Substitutions in an antibody Fv against an Oscillatoriophycideae ATPase

Target ATPase, possibly a single domain (residues written without a prefix): MDVQAVLKYVDDLVFAQTGQHLDSLQVAILKGVLNGKKYTHISEEYHCSAGHTKDEAYQLWRILSEALGEDLNKSNFRATIERLGVANAYSNMVNPVQIGNINLCAALLDFV

Starting Fv (heavy chain H: and light chain L:, each numbered sequentially): VH: DVQLQESGPSLVKPSQTLSLTCSVTGDSVTSQAWSWIRKFPGNRLEYMGYVDDDGDTNYNPSLKSRISITRDTSKNQYYLDLNSVTTEDTATYYCANYAEGGWGQGTLVTVSA VL: DIVLTQSPATLSVTPGNSVSLSCRASQSVIFLLHWYQQKSHESPRLLIKAAKTRVSGIPSRFSGSGSGTDFTLSINSVETEDFGMYFCQQIRGGRLTFGGGTKLEIK

Predicted complex (target, then binder):
């Protein structure tokens, strides 16, 4: 699986739907999900609360579901991308994805 | 197509535990998050909570001390337990997928002595 | 939690006329908002997903618009079967809260 091609494809969909590019937490979520990680594991690696990571992931799945016309979630994301042939189709057209924003784990502000 | 069906008692006495089952067909209970929602007399909807594909839960804070949502992957079902009910818990209870807009038929549960 | 405020609470309309129902969010939900119709003794029926996407089988007289915090469900040329309750639900994330509803009734 060409992770950079997948990230670029997802970034293009998110931008088309929202006008915003993937942030750093969303990238971490996608990489983690492609590697079969649970949200709690992803949140620990990114140093965010599990709740914030899940909220960001669920938002991402809703955006992608609208963009693709299919019901996406963590459990079917990899299979959907493989079925669409995205990594092969996108690898010939793609510069490395550039993350425009850093997600500072806004949920941490609620601890104080 | 995903189908959701609630089952359980229609009458529960105060101070008892309300226990409901949602049977899921057409998808695995582990493939996404699944919700419980209730509709009070007077048409107010309340989101009660969910169990996610990792098996973790998120509960409405107003219910957190009384609510439990669990699942059984071998039966493809998930459950609501609401402890220490009062007449204010009388409502129609729905199971639903998390965000795709699929709802069960609903089951009216009356809490009465 | 994100609070959704629906207005008006009750909307009286003569069949054949058009109406607009409002849903306002306490913080941005981008486009992540569902609209439901619920008639007495029935489950909620999803009409519009993600602010503007009409669900298969829903008549074209229903449409959704808006983004951010302000959303509108429009019903063009209301029919007698359209009377009932209408709810919005935010689907951005967390606990997916509902508006208080708008009752659409015959004038």
């Amino acid at each position: 699986m060409d992770v950079q091609a997948v990230l670029k494809y997802v970034d293009d969909l998110v931008f088309a739907q929202t006008g915003q590019h993937l942030d750093s937490l969303q990238v971490a979520i996608l990489k983690g999900v492609l590697n079969g990680k649970k949200y709690t594991h992803i949140s620990e690696e990114y140093h965010c609360s599990a709740g914030h990571t899940k909220d960001e992931a669920y938002q991402l799945w809703r955006i992608l579901s609208e963009a693709l016309g299919e019901d996406l979630n963590k459990s079917n994301f990899r299979a959907t991308i493989e079925r669409l042939g995205v990594a092969n189709a996108y690898s010939n057209m793609v510069n490395p994805v550039q993350i425009g924003n850093i997600n500072l784990c806004a949920a941490l502000l609620d601890f104080v | 197509d995903v189908q959701l069906q609630e089952s359980g008692p229609s009458l529960v006495k105060p101070s008892q535990t309300l226990s409901l089952t949602c049977s899921v067909t057409g998808d695995s209970v582990t493939s996404q998050a699944w919700s419980w929602i209730r509709k009070f007399p007077g048409n107010r909807l309340e989101y009660m909570g969910y169990v996610d594909d990792d098996g973790d839960t998120n509960y409405n804070p107003s219910l957190k001390s009384r609510i439990s949502i669990t699942r059984d992957t071998s039966k493809n079902q998930y459950y609501l337990d609401l402890n220490s009910v009062t007449t204010e818990d009388t409502a129609t209870y729905y199971c639903a997928n998390y965000a795709e807009g699929g709802w069960g038929q609903g089951t009216l549960v009356t809490v009465s002595a | 939690d994100i609070v959704l405020t629906q207005s008006p609470a009750t909307l009286s309309v003569t069949p054949g006329n058009s109406v607009s129902l409002s849903c306002r969010a306490s913080q941005s939900v981008i486009f992540l908002l569902h609209w439901y119709q619920q008639k007495s003794h029935e489950s909620p029926r999803l009409l519009i997903k993600a602010a503007k996407t009409r669900v298969s089988g829903i008549p074209s007289r229903f449409s959704g618009s808006g983004s951010g915090t302000d959303f509108t469900l429009s019903i063009n040329s209301v029919e007698t079967e359209d009377f009932g309750m209408y709810f919005c639900q935010q689907i951005r994330g967390g606990r997916l809260t509902f508006g208080g509803g708008t009752k659409l009734e015959i004038k």

The structures are models, and all effects on binding are estimates that have not been tested in the lab.

Step 1. With L:I91Y + L:G94N, predicted affinity fell. The tyrosine lay against R62, as the isoleucine had, while the asparagine replaced a backbone hydrogen bond to D55 with a side-chain bond and touched Y58. Elsewhere, L:T53 lost its hydrogen bond to E66 and H:D54 left K38. The extra bulk in CDR-L3 may have disturbed the wider fit, and the starting design remained the parent sequence.

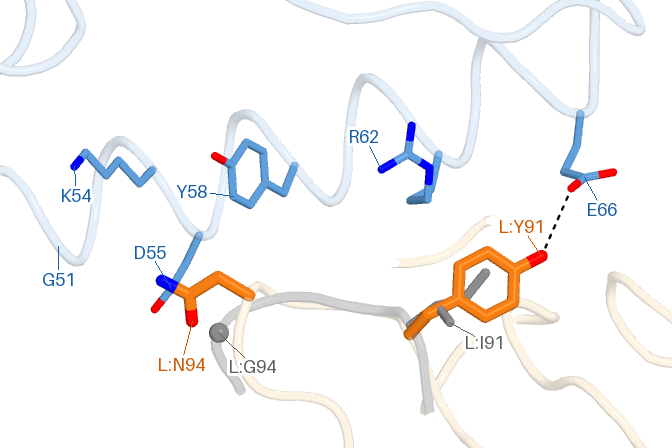
L:I91Y and L:G94N near D55, Y58 and R62, with old side chains gray, new ones orange and target residues blue. Only one of the repeated predictions is pictured each time, with dashes for its possible hydrogen bonds; the text goes by what most predictions agree on, which may be fewer bonds.

Step 2. H:Y50L + H:A99E left predicted affinity about the same. Leucine preserved the CDR-H2 contact with Y58, but the glutamate in CDR-H3 gave up alanine's contact with R62 and found no stable partner. New hydrogen bonds from H:N58 to D55 and H:Y98 to R62 may have offset the loss of the H:D52 salt bridge to K54. Neither substitution was kept.

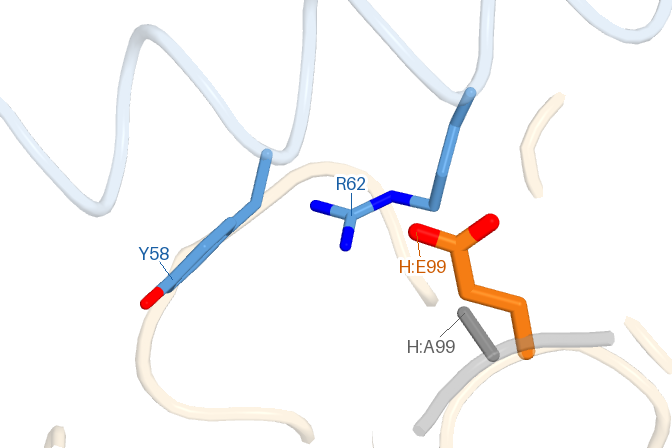
H:A99E with target residues Y58 and R62.

Step 3. H:D53N + L:G93S caused a steep fall in predicted affinity, and the Fv could no longer be placed reliably. H:D53 in CDR-H2 had formed a salt bridge with K74, whereas L:G93 only grazed D55. Removing the charge is the likelier cause, although the serine was not tested separately.

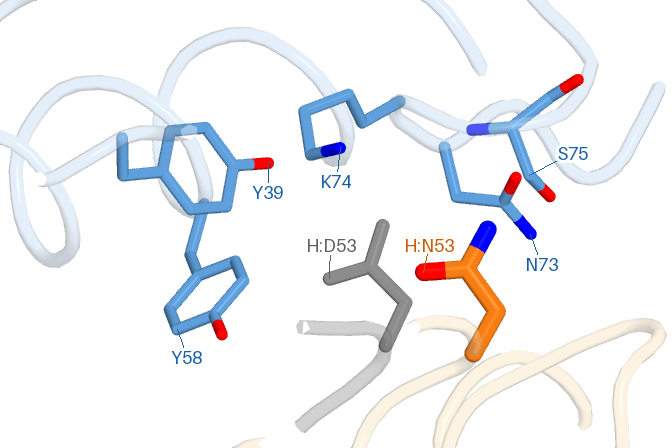
H:D53N overlaid on the parent's pose, near Y39, Y58 and K74.

Step 4. L:F31M made no real difference to predicted affinity and was not retained. Methionine covered the same patch of Q17, I63 and E66 as the CDR-L1 phenylalanine, and neighboring L:I30 reached T18. This site apparently accepted a flexible hydrophobic side chain as readily as a ring.

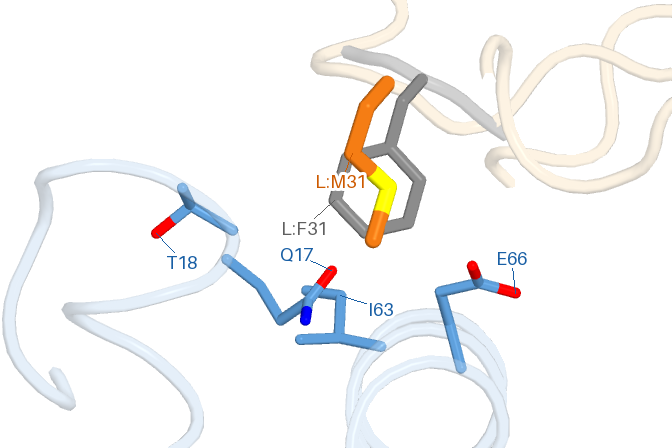
L:F31M beside Q17, T18, I63 and E66.

Step 5. After L:G93I, predicted affinity held steady. Like the glycine, the isoleucine only brushed D55, suggesting that this CDR-L3 position had room for a side chain but offered isoleucine little to grip. The parent sequence stayed unchanged.

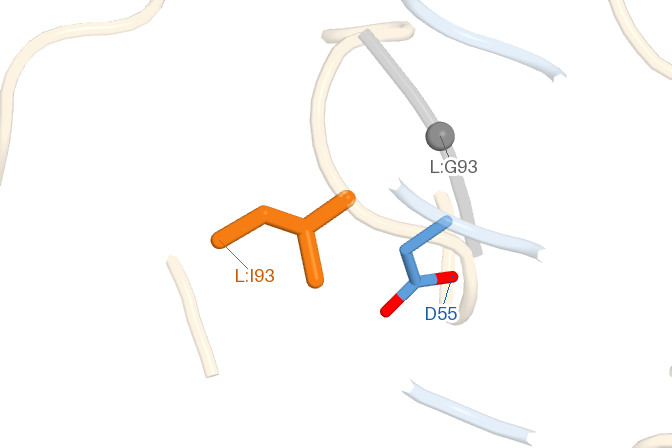
L:G93I next to D55.

Step 6. Predicted affinity fell sharply with H:D56R + H:Y98F. In the parent, H:D56 paired with K54 and H:Y98 in CDR-H3 rested on Y58. The variant adopted another pose, with the arginine hydrogen bonded to S75 and the phenylalanine faintly touching R83 and G85. Positive charge facing K54 could have disfavored the original arrangement, though the missing tyrosine hydroxyl may also have mattered.

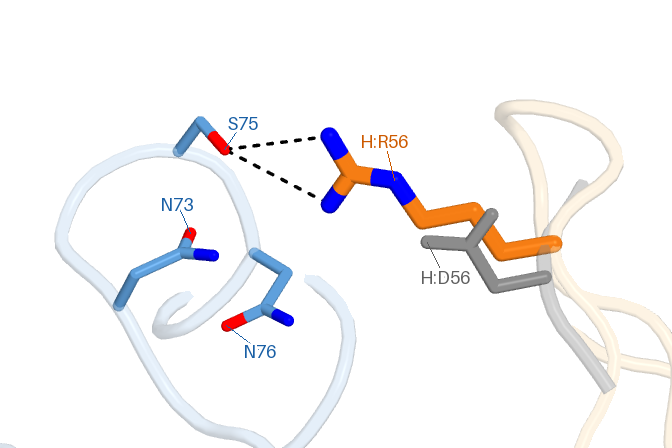
H:D56R near N73, S75 and N76, with the parent overlaid on the variant's pose.

Step 7. H:D56S + H:Y98L brought a large fall in predicted affinity, with no dependable pose. Serine could not form the salt bridge to K54, and leucine removed the aromatic ring that had met Y58. Even without a charge reversal, changing these positions together was poorly tolerated.

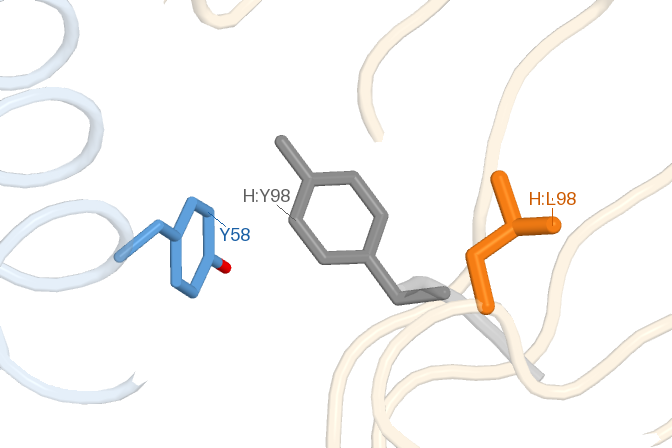
H:Y98L beside Y58, overlaid on the parent's pose.

Step 8. With H:D53E, predicted affinity rose. The aspartate had paired with K74, while the glutamate instead lay against Y58 and hydrogen bonded to it. Its extra methylene probably let the carboxylate reach the tyrosine while preserving the loop's negative charge. This variant became the parent sequence.

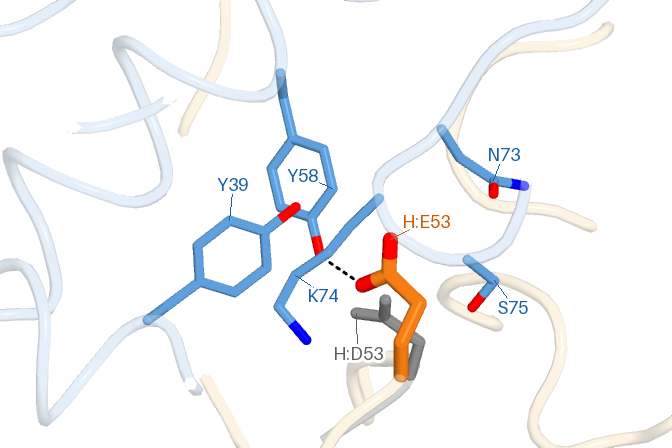
H:D53E among Y39, Y58, N73, K74 and S75.

Step 9. L:F31K + L:I91F made predicted affinity fall heavily. Lysine abandoned the phenylalanine's contacts with I63 and E66 and scarcely reached Q17. The new ring at L:91 met R62 more fully than isoleucine had, but L:L32 lost R62 and L:R92 lost Q59. Given that methionine was tolerated at L:31, a charge over hydrophobic I63 is a plausible culprit, as is crowding by the ring.

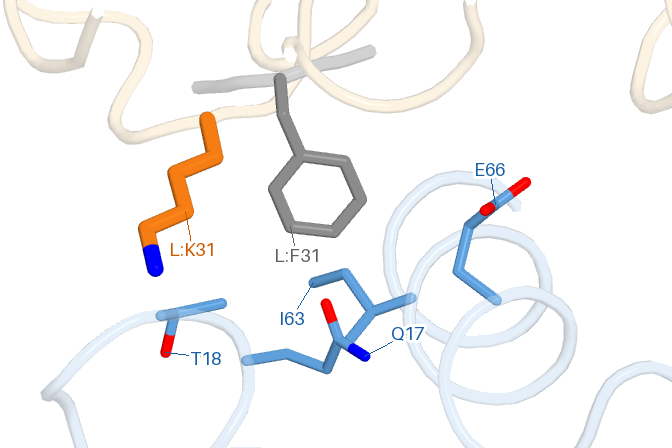
L:F31K with Q17, T18, I63 and E66.

Step 10. For H:D54S + H:D56A, predicted affinity fell a long way. H:D54 had touched K38, hydrogen bonded to the Y39 backbone and formed a salt bridge with K74, while H:D56 only skimmed T40 and K54 in this parent. The Fv moved to a different pose, leaving serine barely at G100 and alanine without a partner. The richer contacts of H:D54 suggest it was the greater loss.

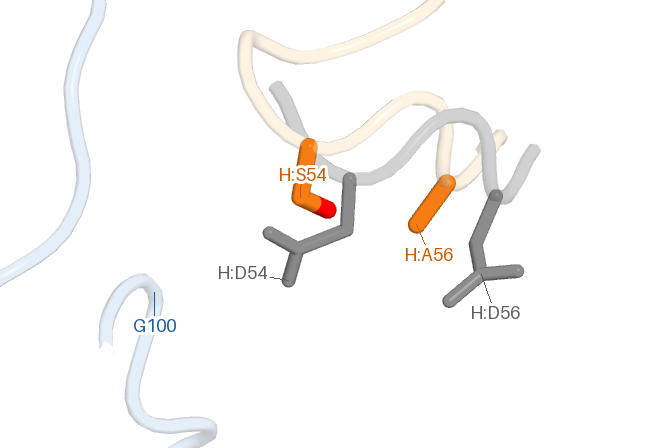
H:D54S and H:D56A with target G100, the parent overlaid on the variant's pose.

Step 11. H:D52S + H:Y98F sent predicted affinity falling far below the parent's, and the docking became uncertain. Serine removed the acid that paired with K54, while phenylalanine kept the ring that had faced Y58 but lacked its hydroxyl. Both variants containing H:Y98F also lost a CDR-H2 aspartate, so the hydroxyl's contribution remained unresolved.

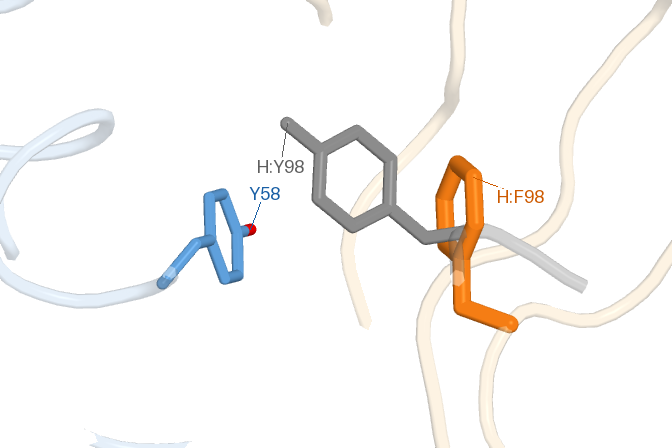
H:Y98F next to Y58, overlaid on the parent's pose.

Step 12. Predicted affinity rose with L:L32H + L:G93Y. Leucine in CDR-L1 had simply rested on R62, whereas histidine lay against both Q59 and R62 and hydrogen bonded to them. The tyrosine only grazed D55. L:I91 gained a backbone hydrogen bond to R62, although H:E100 lost its salt bridge to that arginine. The contacts point toward histidine's polar ring, but the pair was tested together, and both entered the parent sequence.

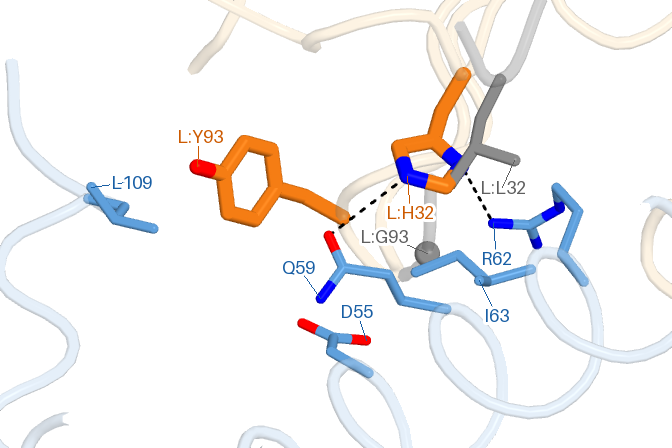
L:L32H and L:G93Y with D55, Q59, R62, I63 and L109.

Step 13. L:I30M + L:R92L produced a major fall in predicted affinity. L:R92 in CDR-L3 had formed a salt bridge with E56 and a hydrogen bond with Q59. Leucine could do neither and hardly touched Q59 and R62, and L:H32 also lost its bond to R62. Methionine at L:30 gave up only a faint contact with Q59, so losing the arginine probably mattered more.

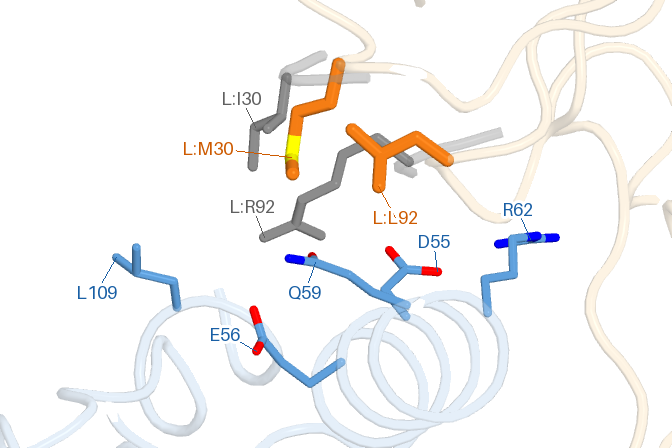
L:R92L and L:I30M near D55, E56, Q59 and R62.

Step 14. On making L:Q27Y + L:I91Q, predicted affinity fell. Position L:27 had no consistent target contact either way. Glutamine at L:91 lost isoleucine's packing and backbone bond with R62, and the L:H32 hydrogen bonds disappeared too. A new salt bridge from L:K49 to E66 evidently did not compensate. The branched isoleucine may have helped hold the neighboring loops in place.

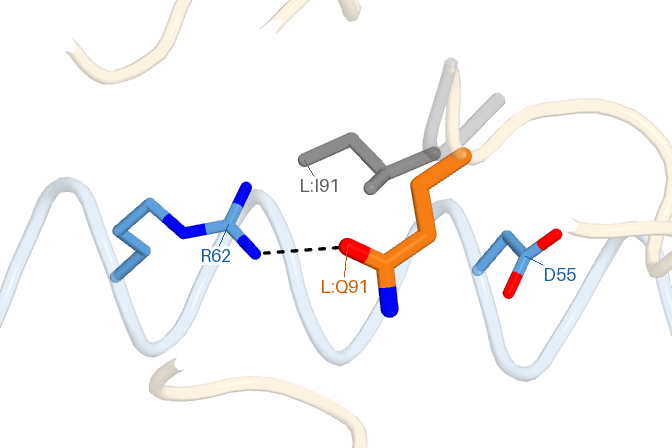
L:I91Q near D55 and R62, with the parent overlaid on the variant's pose.

Step 15. The reversion H:E53D led to a large fall in predicted affinity. In this parent, glutamate packed against and hydrogen bonded to both Y39 and Y58. Aspartate retained only the bond to Y58, and H:S31 lost its backbone bond to S75. In this pose, the shorter acid seemingly could not span the tyrosines.

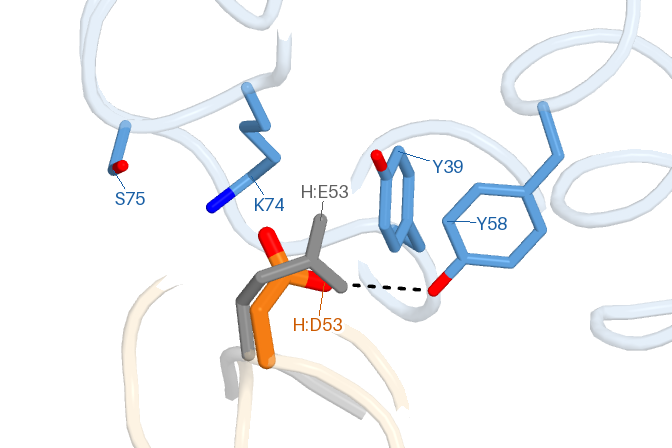
H:E53D with Y39, Y58, K74 and S75.

Step 16. Predicted affinity fell with L:I30L + L:H32L. L:30 still only brushed Q59. Leucine at L:32 touched Q59 and R62 but could not reproduce histidine's side-chain hydrogen bonds. Although H:E100 regained its salt bridge to R62, L:R92 lost its bridge to E56 and L:I91 its backbone bond to R62. This suggests that histidine had been supporting the surrounding polar network.

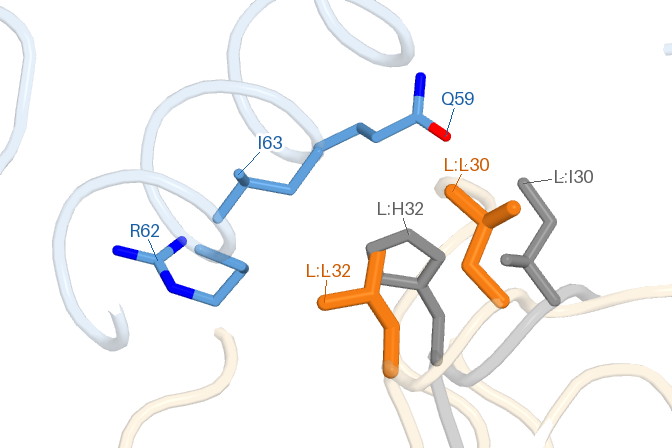
L:H32L and L:I30L beside Q59, R62 and I63.

Step 17. H:E53S resulted in a deep fall in predicted affinity, and no convincing pose emerged. Serine lacked both the charge and the reach of the glutamate that had engaged Y39 and Y58. Together with the asparagine variant in step 3, this suggests a preference for an acid at H:53.

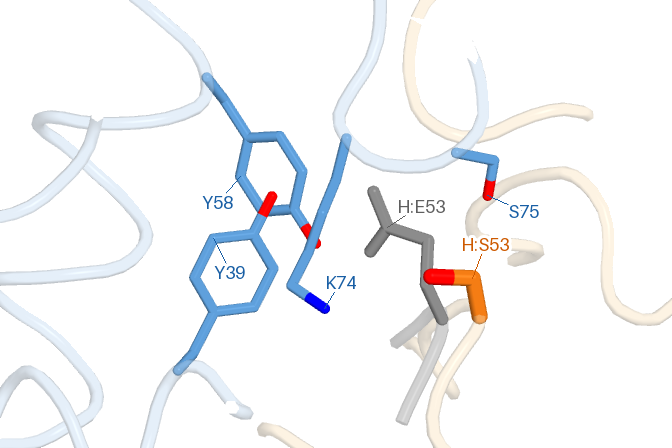
H:E53S overlaid on the parent's pose, near Y39, Y58, K74 and S75.

Step 18. With H:E53D + L:H32I, predicted affinity rose. The pose shifted, and aspartate only lightly touched Y39, Y58 and K74. Isoleucine gave up histidine's side-chain hydrogen bonds but packed against Y58, Q59 and R62, with its backbone bonding to Q59. H:Y98 gained a hydrogen bond to D55, and H:A99 met Y58 as H:Y50 left it. Since H:E53D alone had been strongly unfavorable in the same parent, isoleucine made the difference, probably by seating the Fv so that glutamate's reach was no longer needed. Both substitutions were kept.

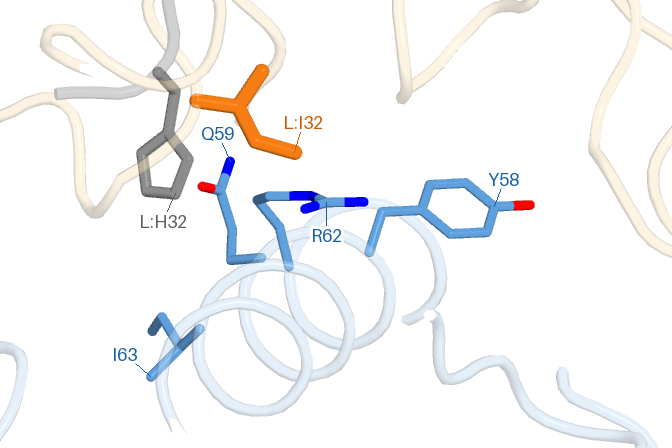
L:H32I with Y58, Q59, R62 and I63.

The best design overall came from step 18: VH: DVQLQESGPSLVKPSQTLSLTCSVTGDSVTSQAWSWIRKFPGNRLEYMGYVDDDGDTNYNPSLKSRISITRDTSKNQYYLDLNSVTTEDTATYYCANYAEGGWGQGTLVTVSA VL: DIVLTQSPATLSVTPGNSVSLSCRASQSVIFILHWYQQKSHESPRLLIKAAKTRVSGIPSRFSGSGSGTDFTLSINSVETEDFGMYFCQQIRYGRLTFGGGTKLEIK

Its predicted affinity was far above the starting design's, and its interface was modeled with confidence. Because H:53 had returned to aspartate, the net change was just L:L32I + L:G93Y. In this pose the tyrosine packed against H52, A106 and L109 of the target, though its contribution was never isolated.

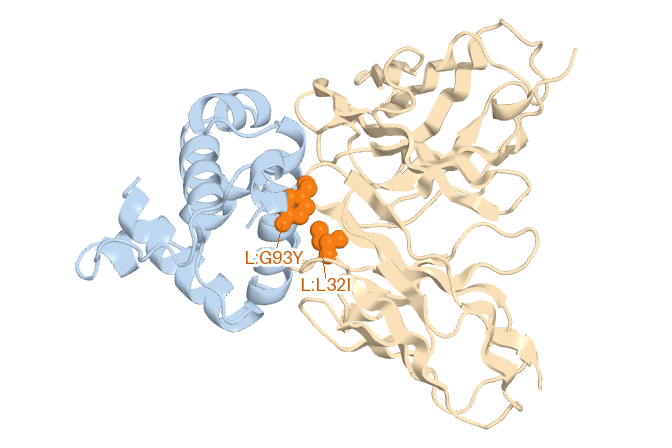
The final complex, with the target pale blue, the Fv pale orange and side chains that differ from the start as orange spheres.

For this target, the predictions favored an acidic CDR-H2 facing the lysines, with H:D52 at K54, H:D54 at K74 and the Y39 backbone, and H:D56 beside T40. H:53 also did best as an acid, with the preferred length depending on the pose and on L:32.

Along the helix bearing Y58, Q59 and R62, the models favored snug packing by isoleucines at L:32 and L:91, with H:Y98 against Y58 and D55. L:31 suited a hydrophobic side chain over I63, either phenylalanine or, in the starting pose, methionine. Around this center, L:R92 paired with E56, H:E100 with R62 and L:T53 with E66, while the CDR-L3 backbone bonded to D55 and L:93 had room for a large ring.

The predictions argued against neutralizing or reversing the CDR-H2 charges, putting lysine at L:31, replacing L:R92 with a nonpolar residue, or using aromatic or polar residues at L:91. Most of those warnings came from paired substitutions, so they are less certain for any single position.